A helical minibinder against ribonuclease P protein component 2

The surface this binder covers runs across helices, the neighbouring strands and the adjoining loops of ribonuclease P protein component 2 from Candidatus Woesearchaeota. It mixes hydrophobic side chains with charged ones, many of them basic. The binder is an 80-residue miniprotein that lays two helices over it. Every structure and binding effect here is computed, and none is measured.

The target sequence is: MTHIKPLRPSLRERKRYVVFEVISRSGVRDVKAICKAIRAAFLEFAGRIGRAAASLHVMDKEFNEEKQRGIIRINHCFVDHLRASTTFIRKIGRTKVILKSVGVSGILKKARKRYFT

The starting binder, our first lead, is: EEEEEEEEEEEEEEAQEKELKALLEKMKEAKAIQFRILVKVIKKSGKEESEEDVKVLIEKMKEAYRDFLEDLKEALEEQQ

Each mutant is built on the current lead, and all substitutions are in the binder.

We begin with Ile33Val, Leu38Ala and Val41Ala. The binder bearing them is predicted to underperform the current lead by a wide margin. In the lead's first helix, Ile33 rests on target Lys100, Leu38 on target Phe45 and Phe88, and Val41 on target Phe45, Asp80, His81 and Ala84. The mutant has no reliable pose. All three side chains shrink, so lost hydrophobic packing is a likely cause.

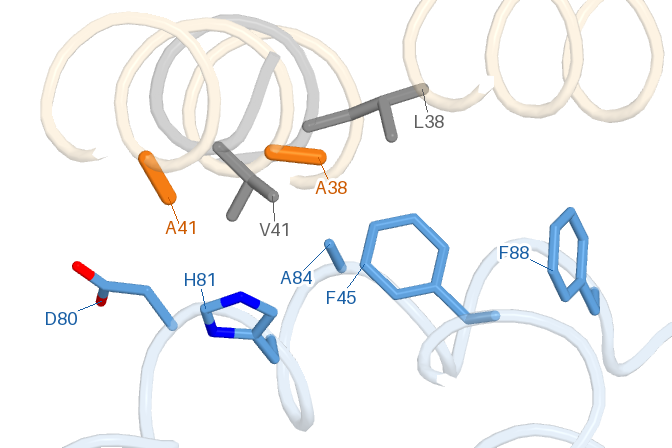
Val41Ala and Leu38Ala near target Phe45, Ala84 and Phe88, with old side chains gray, new ones orange and target residues blue. The close-ups each come from a single predicted structure, whose polar contacts are dashed; the text goes by what most predictions agree on, which may be fewer bonds.

For the mutant with Gln34Arg and Ile37Ala, predicted affinity is far lower than the current lead's. Binder Gln34 hydrogen-bonds to target Thr87 and the backbone of Arg83 and Ser101, while binder Ile37 lies against target Arg83 and Ala84. Again the model cannot place the mutant with confidence. Arginine lacks glutamine's hydrogen-bond acceptor and alanine covers little surface, and either could matter.

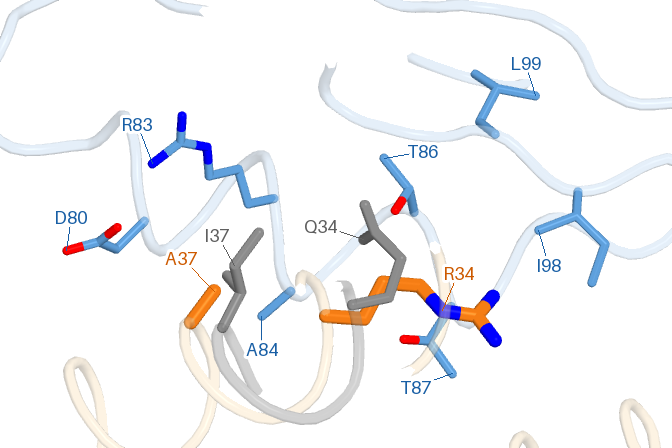
Gln34Arg and Ile37Ala near target Arg83, Ala84 and Thr87.

Here's the takeaway for Lys40Arg with Asp67Trp: predicted binding improves. Arg40 keeps the salt bridge to target Asp80, though it approaches the like charge of target Arg83. On the second helix, Asp67 gives up salt bridges to target Arg90 and Lys96, and tryptophan lies against these and Lys91. Long basic side chains offer a ring some nonpolar surface, which may help, but we cannot separate the substitutions. Both carry forward.

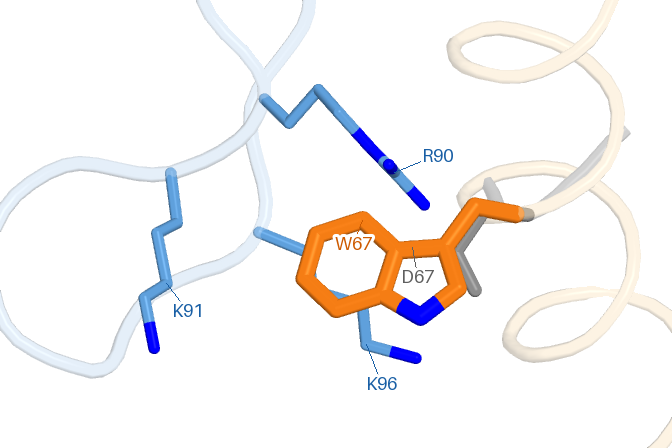
Asp67Trp with target Arg90, Lys91 and Lys96.

Against the current lead, the mutant with Gln34Arg, Ile37Ala and Tyr65Lys loses heavily on predicted affinity. Besides disturbing the same first-helix pair, it replaces a tyrosine touching target Ile98 with a charge. No dependable pose emerges. The pair alone was enough for that earlier, so we learn little about Tyr65.

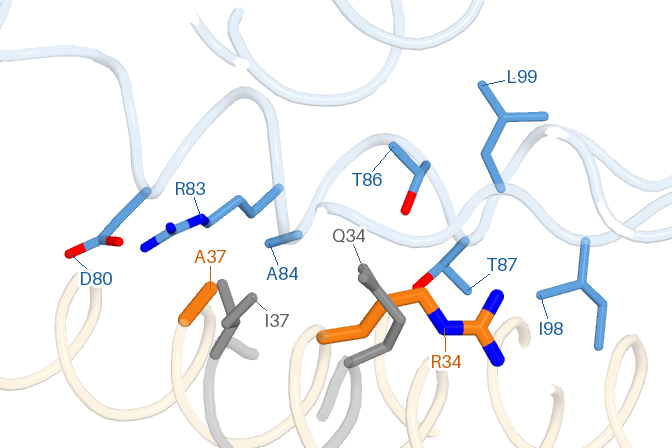
Gln34Arg and Ile37Ala beside target Arg83, Thr87 and Leu99.

The binder bearing Lys44Leu, Asp71Phe and Leu72Glu is predicted to fall far short of the current lead. Leu44 only grazes target Asp80, where lysine formed a salt bridge. Phe71 trades a salt bridge with target Lys96 for packing on Ile98, and Glu72 leaves target Arg25. The new hydrophobic contact apparently cannot make up for these losses.

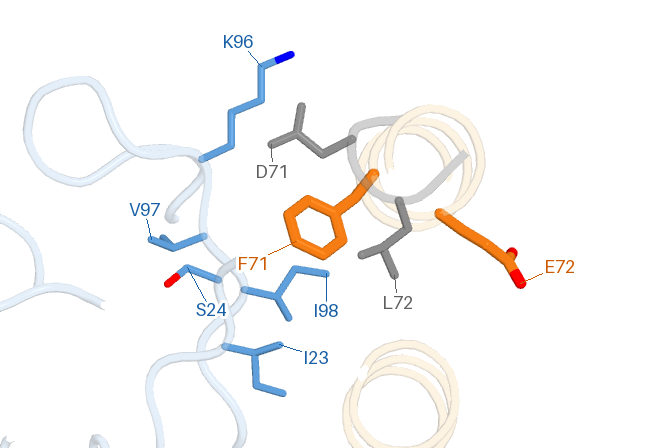
Asp71Phe and Leu72Glu near target Lys96 and Ile98, with the old binder overlaid on the new pose.

With Lys43Arg, Trp67Asn and Leu76Ala, predicted affinity is higher than the current lead's. Asn67 hydrogen-bonds to target Arg90 and still packs against it, while positions 43 and 76 make no lasting target contact before or after. Elsewhere, binder Met27, Ala30 and Lys31 settle onto target Ile98, although Gln34 loses its bond to the target's Arg83 backbone. This reseating may explain the gain, but no single substitution can claim it. All three carry forward.

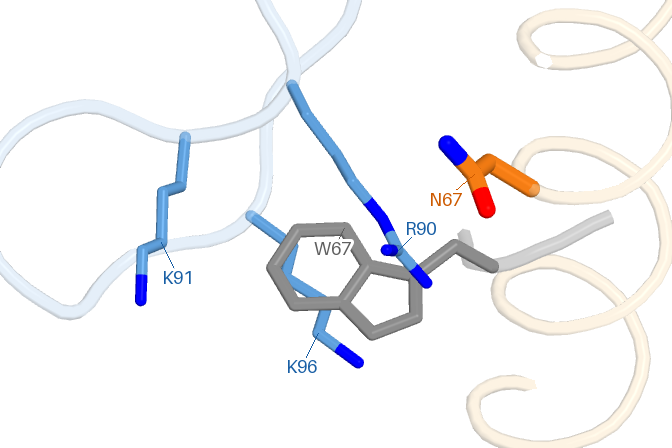
Trp67Asn with target Arg90, Lys91 and Lys96.

The takeaway for Glu8Ser, Val41Leu and Asn67Trp is that predicted binding deteriorates sharply. Position 8 stays clear of the target, and Trp67 contacts target Arg90 without the hydrogen bond. Leu41 keeps target Phe45 and Asp80 but touches His81 in place of Ala84. Leucine may fit this spot less well than the compact valine, though it is not tested alone.

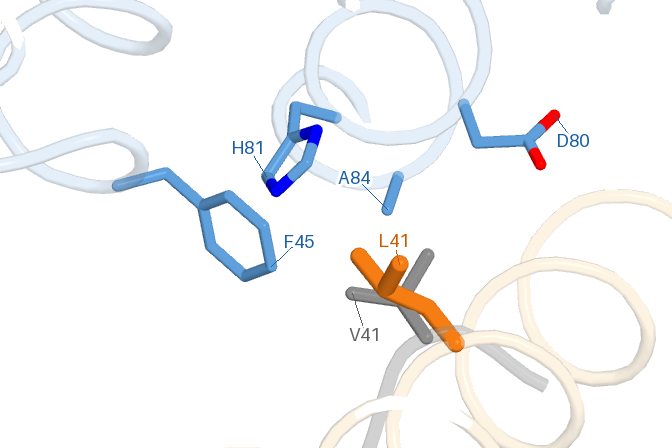
Val41Leu with target Phe45, Asp80, His81 and Ala84.

Against the current lead, the Glu49Gly and Asn67Trp mutant ties on predicted affinity, and the lead stays. Position 49, in the binder's loop, has no steady partner either way. Trp67 again keeps the packing on target Arg90 and drops the hydrogen bond. That bond therefore looks dispensable, which turns suspicion for the previous loss toward Val41Leu.

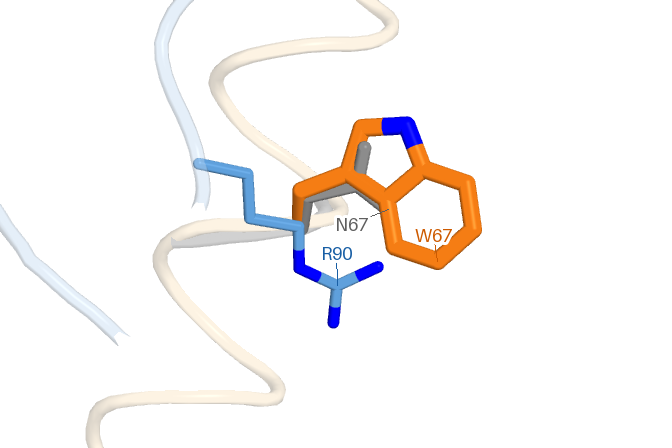
Asn67Trp beside target Arg90.

The binder bearing Lys44Arg, Asp71Tyr and Ala75Gln is predicted to do much worse than the current lead. Arg44 gains a salt bridge to target Asp80, and Gln75, like alanine, only brushes target Arg25. Tyr71 still touches target Lys96 but cannot form aspartate's salt bridges to it and Arg90. Binder residues 27, 30 and 31 also leave target Ile98. Losing the acid plausibly contributes, as it may have with Asp71Phe.

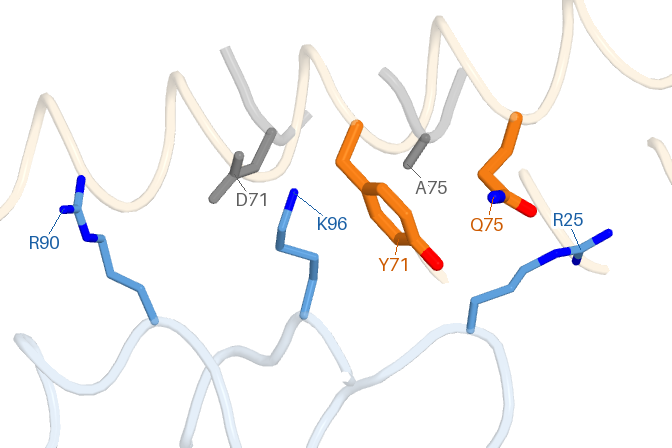
Asp71Tyr and Ala75Gln with target Arg25, Arg90 and Lys96.

For Lys31Thr with Ala64Trp, modelled affinity is far below the current lead's. The shorter Thr31 hardly reaches target Ile98, on which lysine rested. Ala64 sat against target Phe88, whereas tryptophan lies on Arg90. Binder Gln34 also swaps its bonds to the target's Thr86 and Leu99 backbone for one to Arg83. Lost reach at 31 or added bulk at 64 could be unseating the helices.

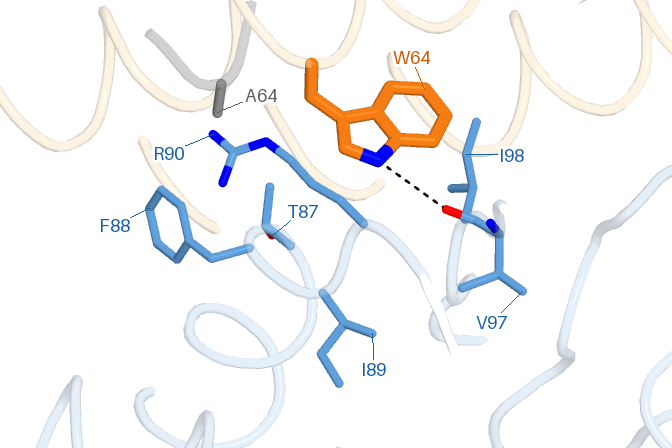
Ala64Trp near target Thr87, Phe88 and Arg90.

Here's the takeaway for Asn67Trp with Ala75Val: predicted binding holds steady, and we keep the lead. Tryptophan packs on target Arg90 as asparagine did, and valine, like alanine, just skims target Arg25. Both positions seem to have room for these larger residues without profiting from them.

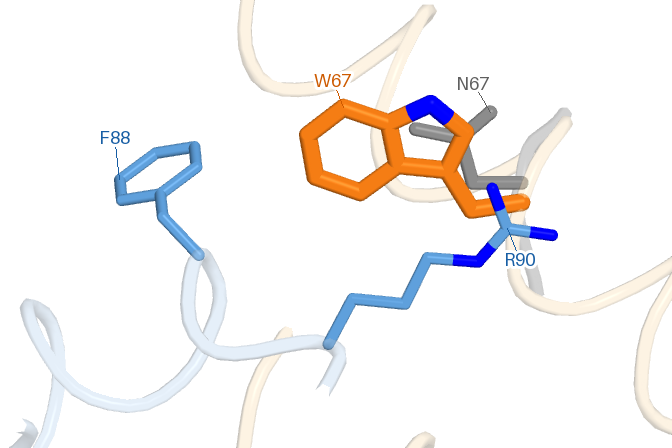
Asn67Trp with target Phe88 and Arg90.

Against the current lead, the mutant with Met27Lys, Phe35Leu and Glu78Arg loses by a large margin on predicted affinity. Lys27 keeps methionine's contact with target Ile98, but brings a charge to a hydrophobic partner. Leu35 loses phenylalanine's contact with target Thr87. Arg78 gives up a salt bridge to target Arg25 and sits near Lys96, where repulsion is likely. Any of these could contribute.

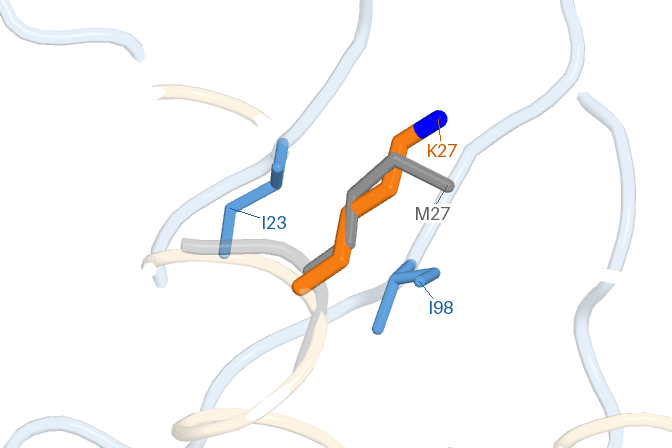
Met27Lys with target Ile23 and Ile98.

The binder bearing Glu49Gly, Asn67Phe and Ala75Val is predicted to perform like the current lead, which stays in place. Gly49 remains off the target, Val75 remains marginal at target Arg25, and Phe67 packs on target Arg90 without a hydrogen bond. An amide and either aromatic ring all appear acceptable at 67.

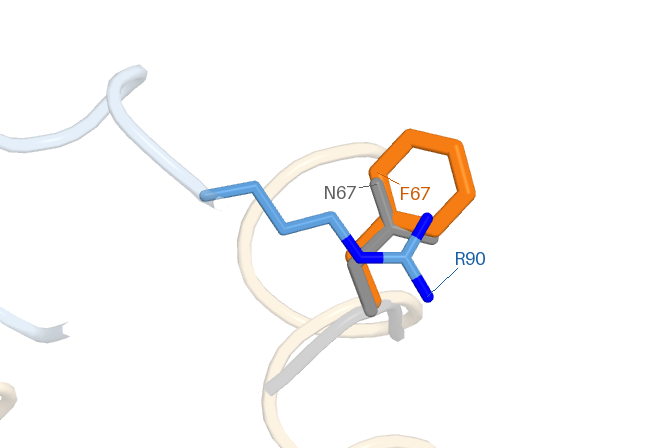
Asn67Phe beside target Arg90.

With Lys31Phe and Asn67Trp, computed affinity is much lower than the current lead's. Trp67 touches target Arg90 and Lys96, but the pose shifts, and Phe31 loses lysine's contact with target Ile98, as do binder Met27 and Ala30. Since Trp67 is tolerated in other mutants, Lys31Phe is the likelier cause. A rigid ring may fit poorly where a flexible chain lay.

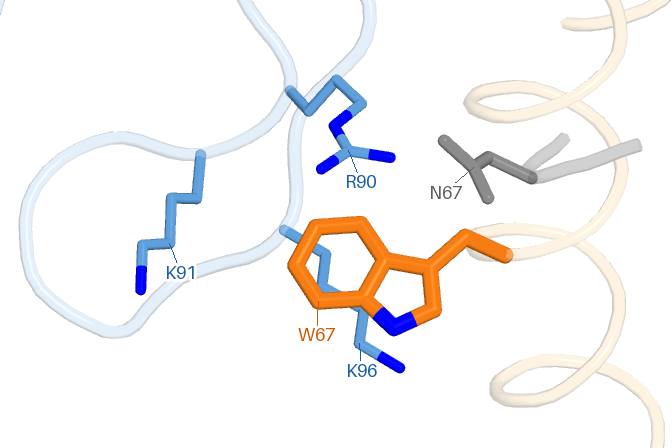
Asn67Trp near target Arg90, Lys91 and Lys96, with the old binder overlaid on the new pose.

The takeaway for Glu49Arg, Phe68Val and Glu70Asp is that predicted binding deteriorates greatly. Arg49 now grazes target Phe45. Phe68 lay on target Ile98, and valine touches Lys96 and Val97 as well, but binder Ala30 and Lys31 lose Ile98. Asp70 drops glutamate's salt bridge to target Arg90. Shortening the side chains at 68 and 70 may cost both fit and reach.

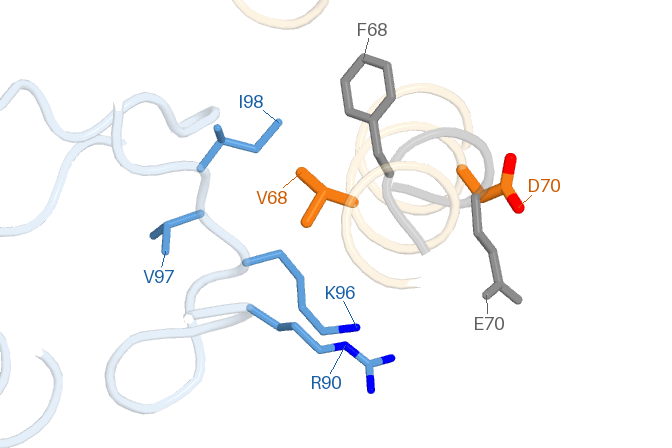
Phe68Val and Glu70Asp near target Arg90, Lys96 and Ile98, with the old binder overlaid on the new pose.

Against the current lead, the mutant with Ala30Tyr, Gln34Glu and Glu78Ser loses badly on predicted affinity. Ala30 nestled against target Ile98 and Lys100, while tyrosine finds no steady partner. Glu34 leaves the target's Thr86 and Leu99 backbone for that of Ser101 and packs on Lys100. Ser78 keeps only a hydrogen bond to target Arg25. Charged glutamate cannot donate hydrogen bonds as glutamine does, and tyrosine may be too large, but the effects are entangled.

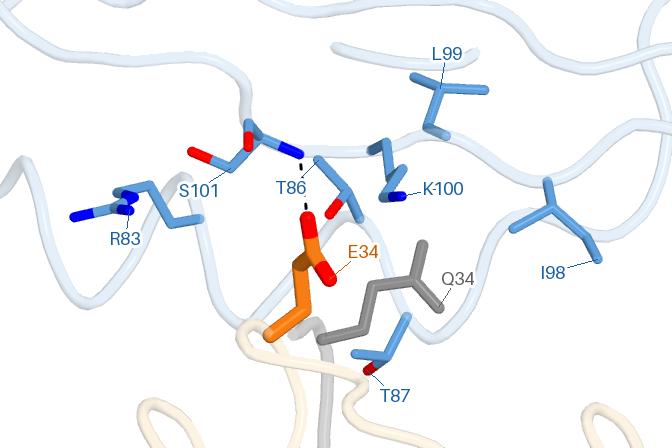
Gln34Glu with target Thr86, Leu99, Lys100 and Ser101.

The binder bearing Lys31Leu, Glu74Leu and Glu78Gln is predicted to underperform the current lead. Leu31 keeps the contact with target Ile98, but Leu74 and Gln78 lose their salt bridges to target Lys96 and Arg25, respectively. Removing acids beside this basic surface is a reasonable explanation, though Leu31 may share the blame.

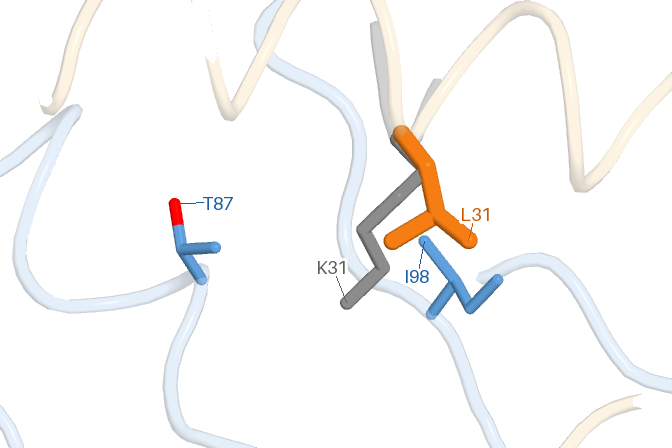
Lys31Leu with target Thr87 and Ile98.

For Glu49Gln with Gln79Ala, predicted affinity is similar to the current lead's, so neither is kept. Position 49 still has no stable partner, and Ala79 gives up glutamine's contact with target Arg25. That contact, near the binder's end, seems to contribute little.

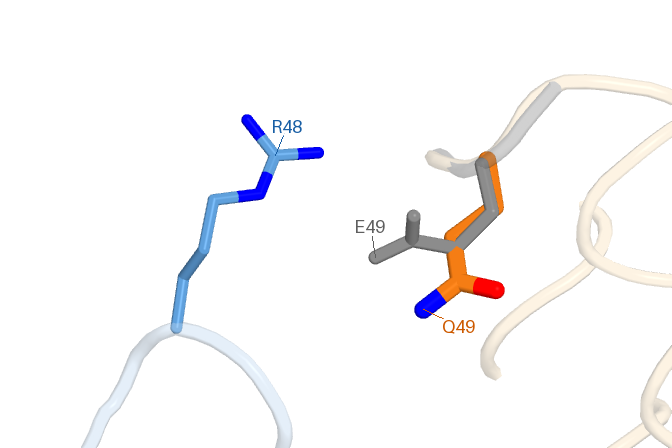
Glu49Gln near target Arg48.

The best design overall is thus the one produced by Lys43Arg, Trp67Asn and Leu76Ala. It differs from the start by Lys40Arg, Lys43Arg, Asp67Asn and Leu76Ala, has a confidently modelled interface, and is predicted to bind far better.

Its sequence is: EEEEEEEEEEEEEEAQEKELKALLEKMKEAKAIQFRILVRVIRKSGKEESEEDVKVLIEKMKEAYRNFLEDLKEAAEEQQ

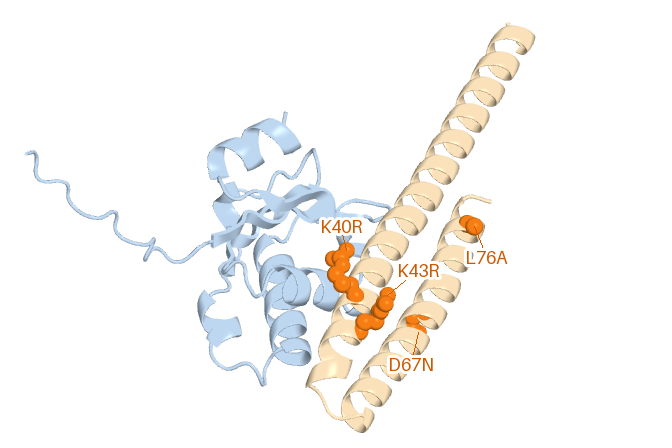
The final complex, with the target pale blue, the binder pale orange and side chains that differ from the start as orange spheres.

So what does this target want? Because substitutions came in groups, the answer is an inference. The predictions favor well-fitted hydrophobic side chains, with binder Ile37, Leu38 and Val41 covering target Phe45, Ala84 and Phe88. They favor glutamine at 34, bonding to the target backbone, and a basic residue at 40 facing target Asp80. Around target Ile98, they favor binder Met27, a small Ala30, a long flexible Lys31 and Phe68, with another small residue, Ala64, against target Phe88.

Along the second helix, the predictions favor acids at 70, 71, 74 and 78, facing target Arg90, Lys96 and Arg25. Position 67 accepts asparagine, tryptophan or phenylalanine, and there is some freedom at 49, 75 and 79. The changes to avoid are shrinking the hydrophobic core, enlarging 30, 41 or 64, putting a ring at 31 or a charge at 34, and removing or reversing those acidic charges.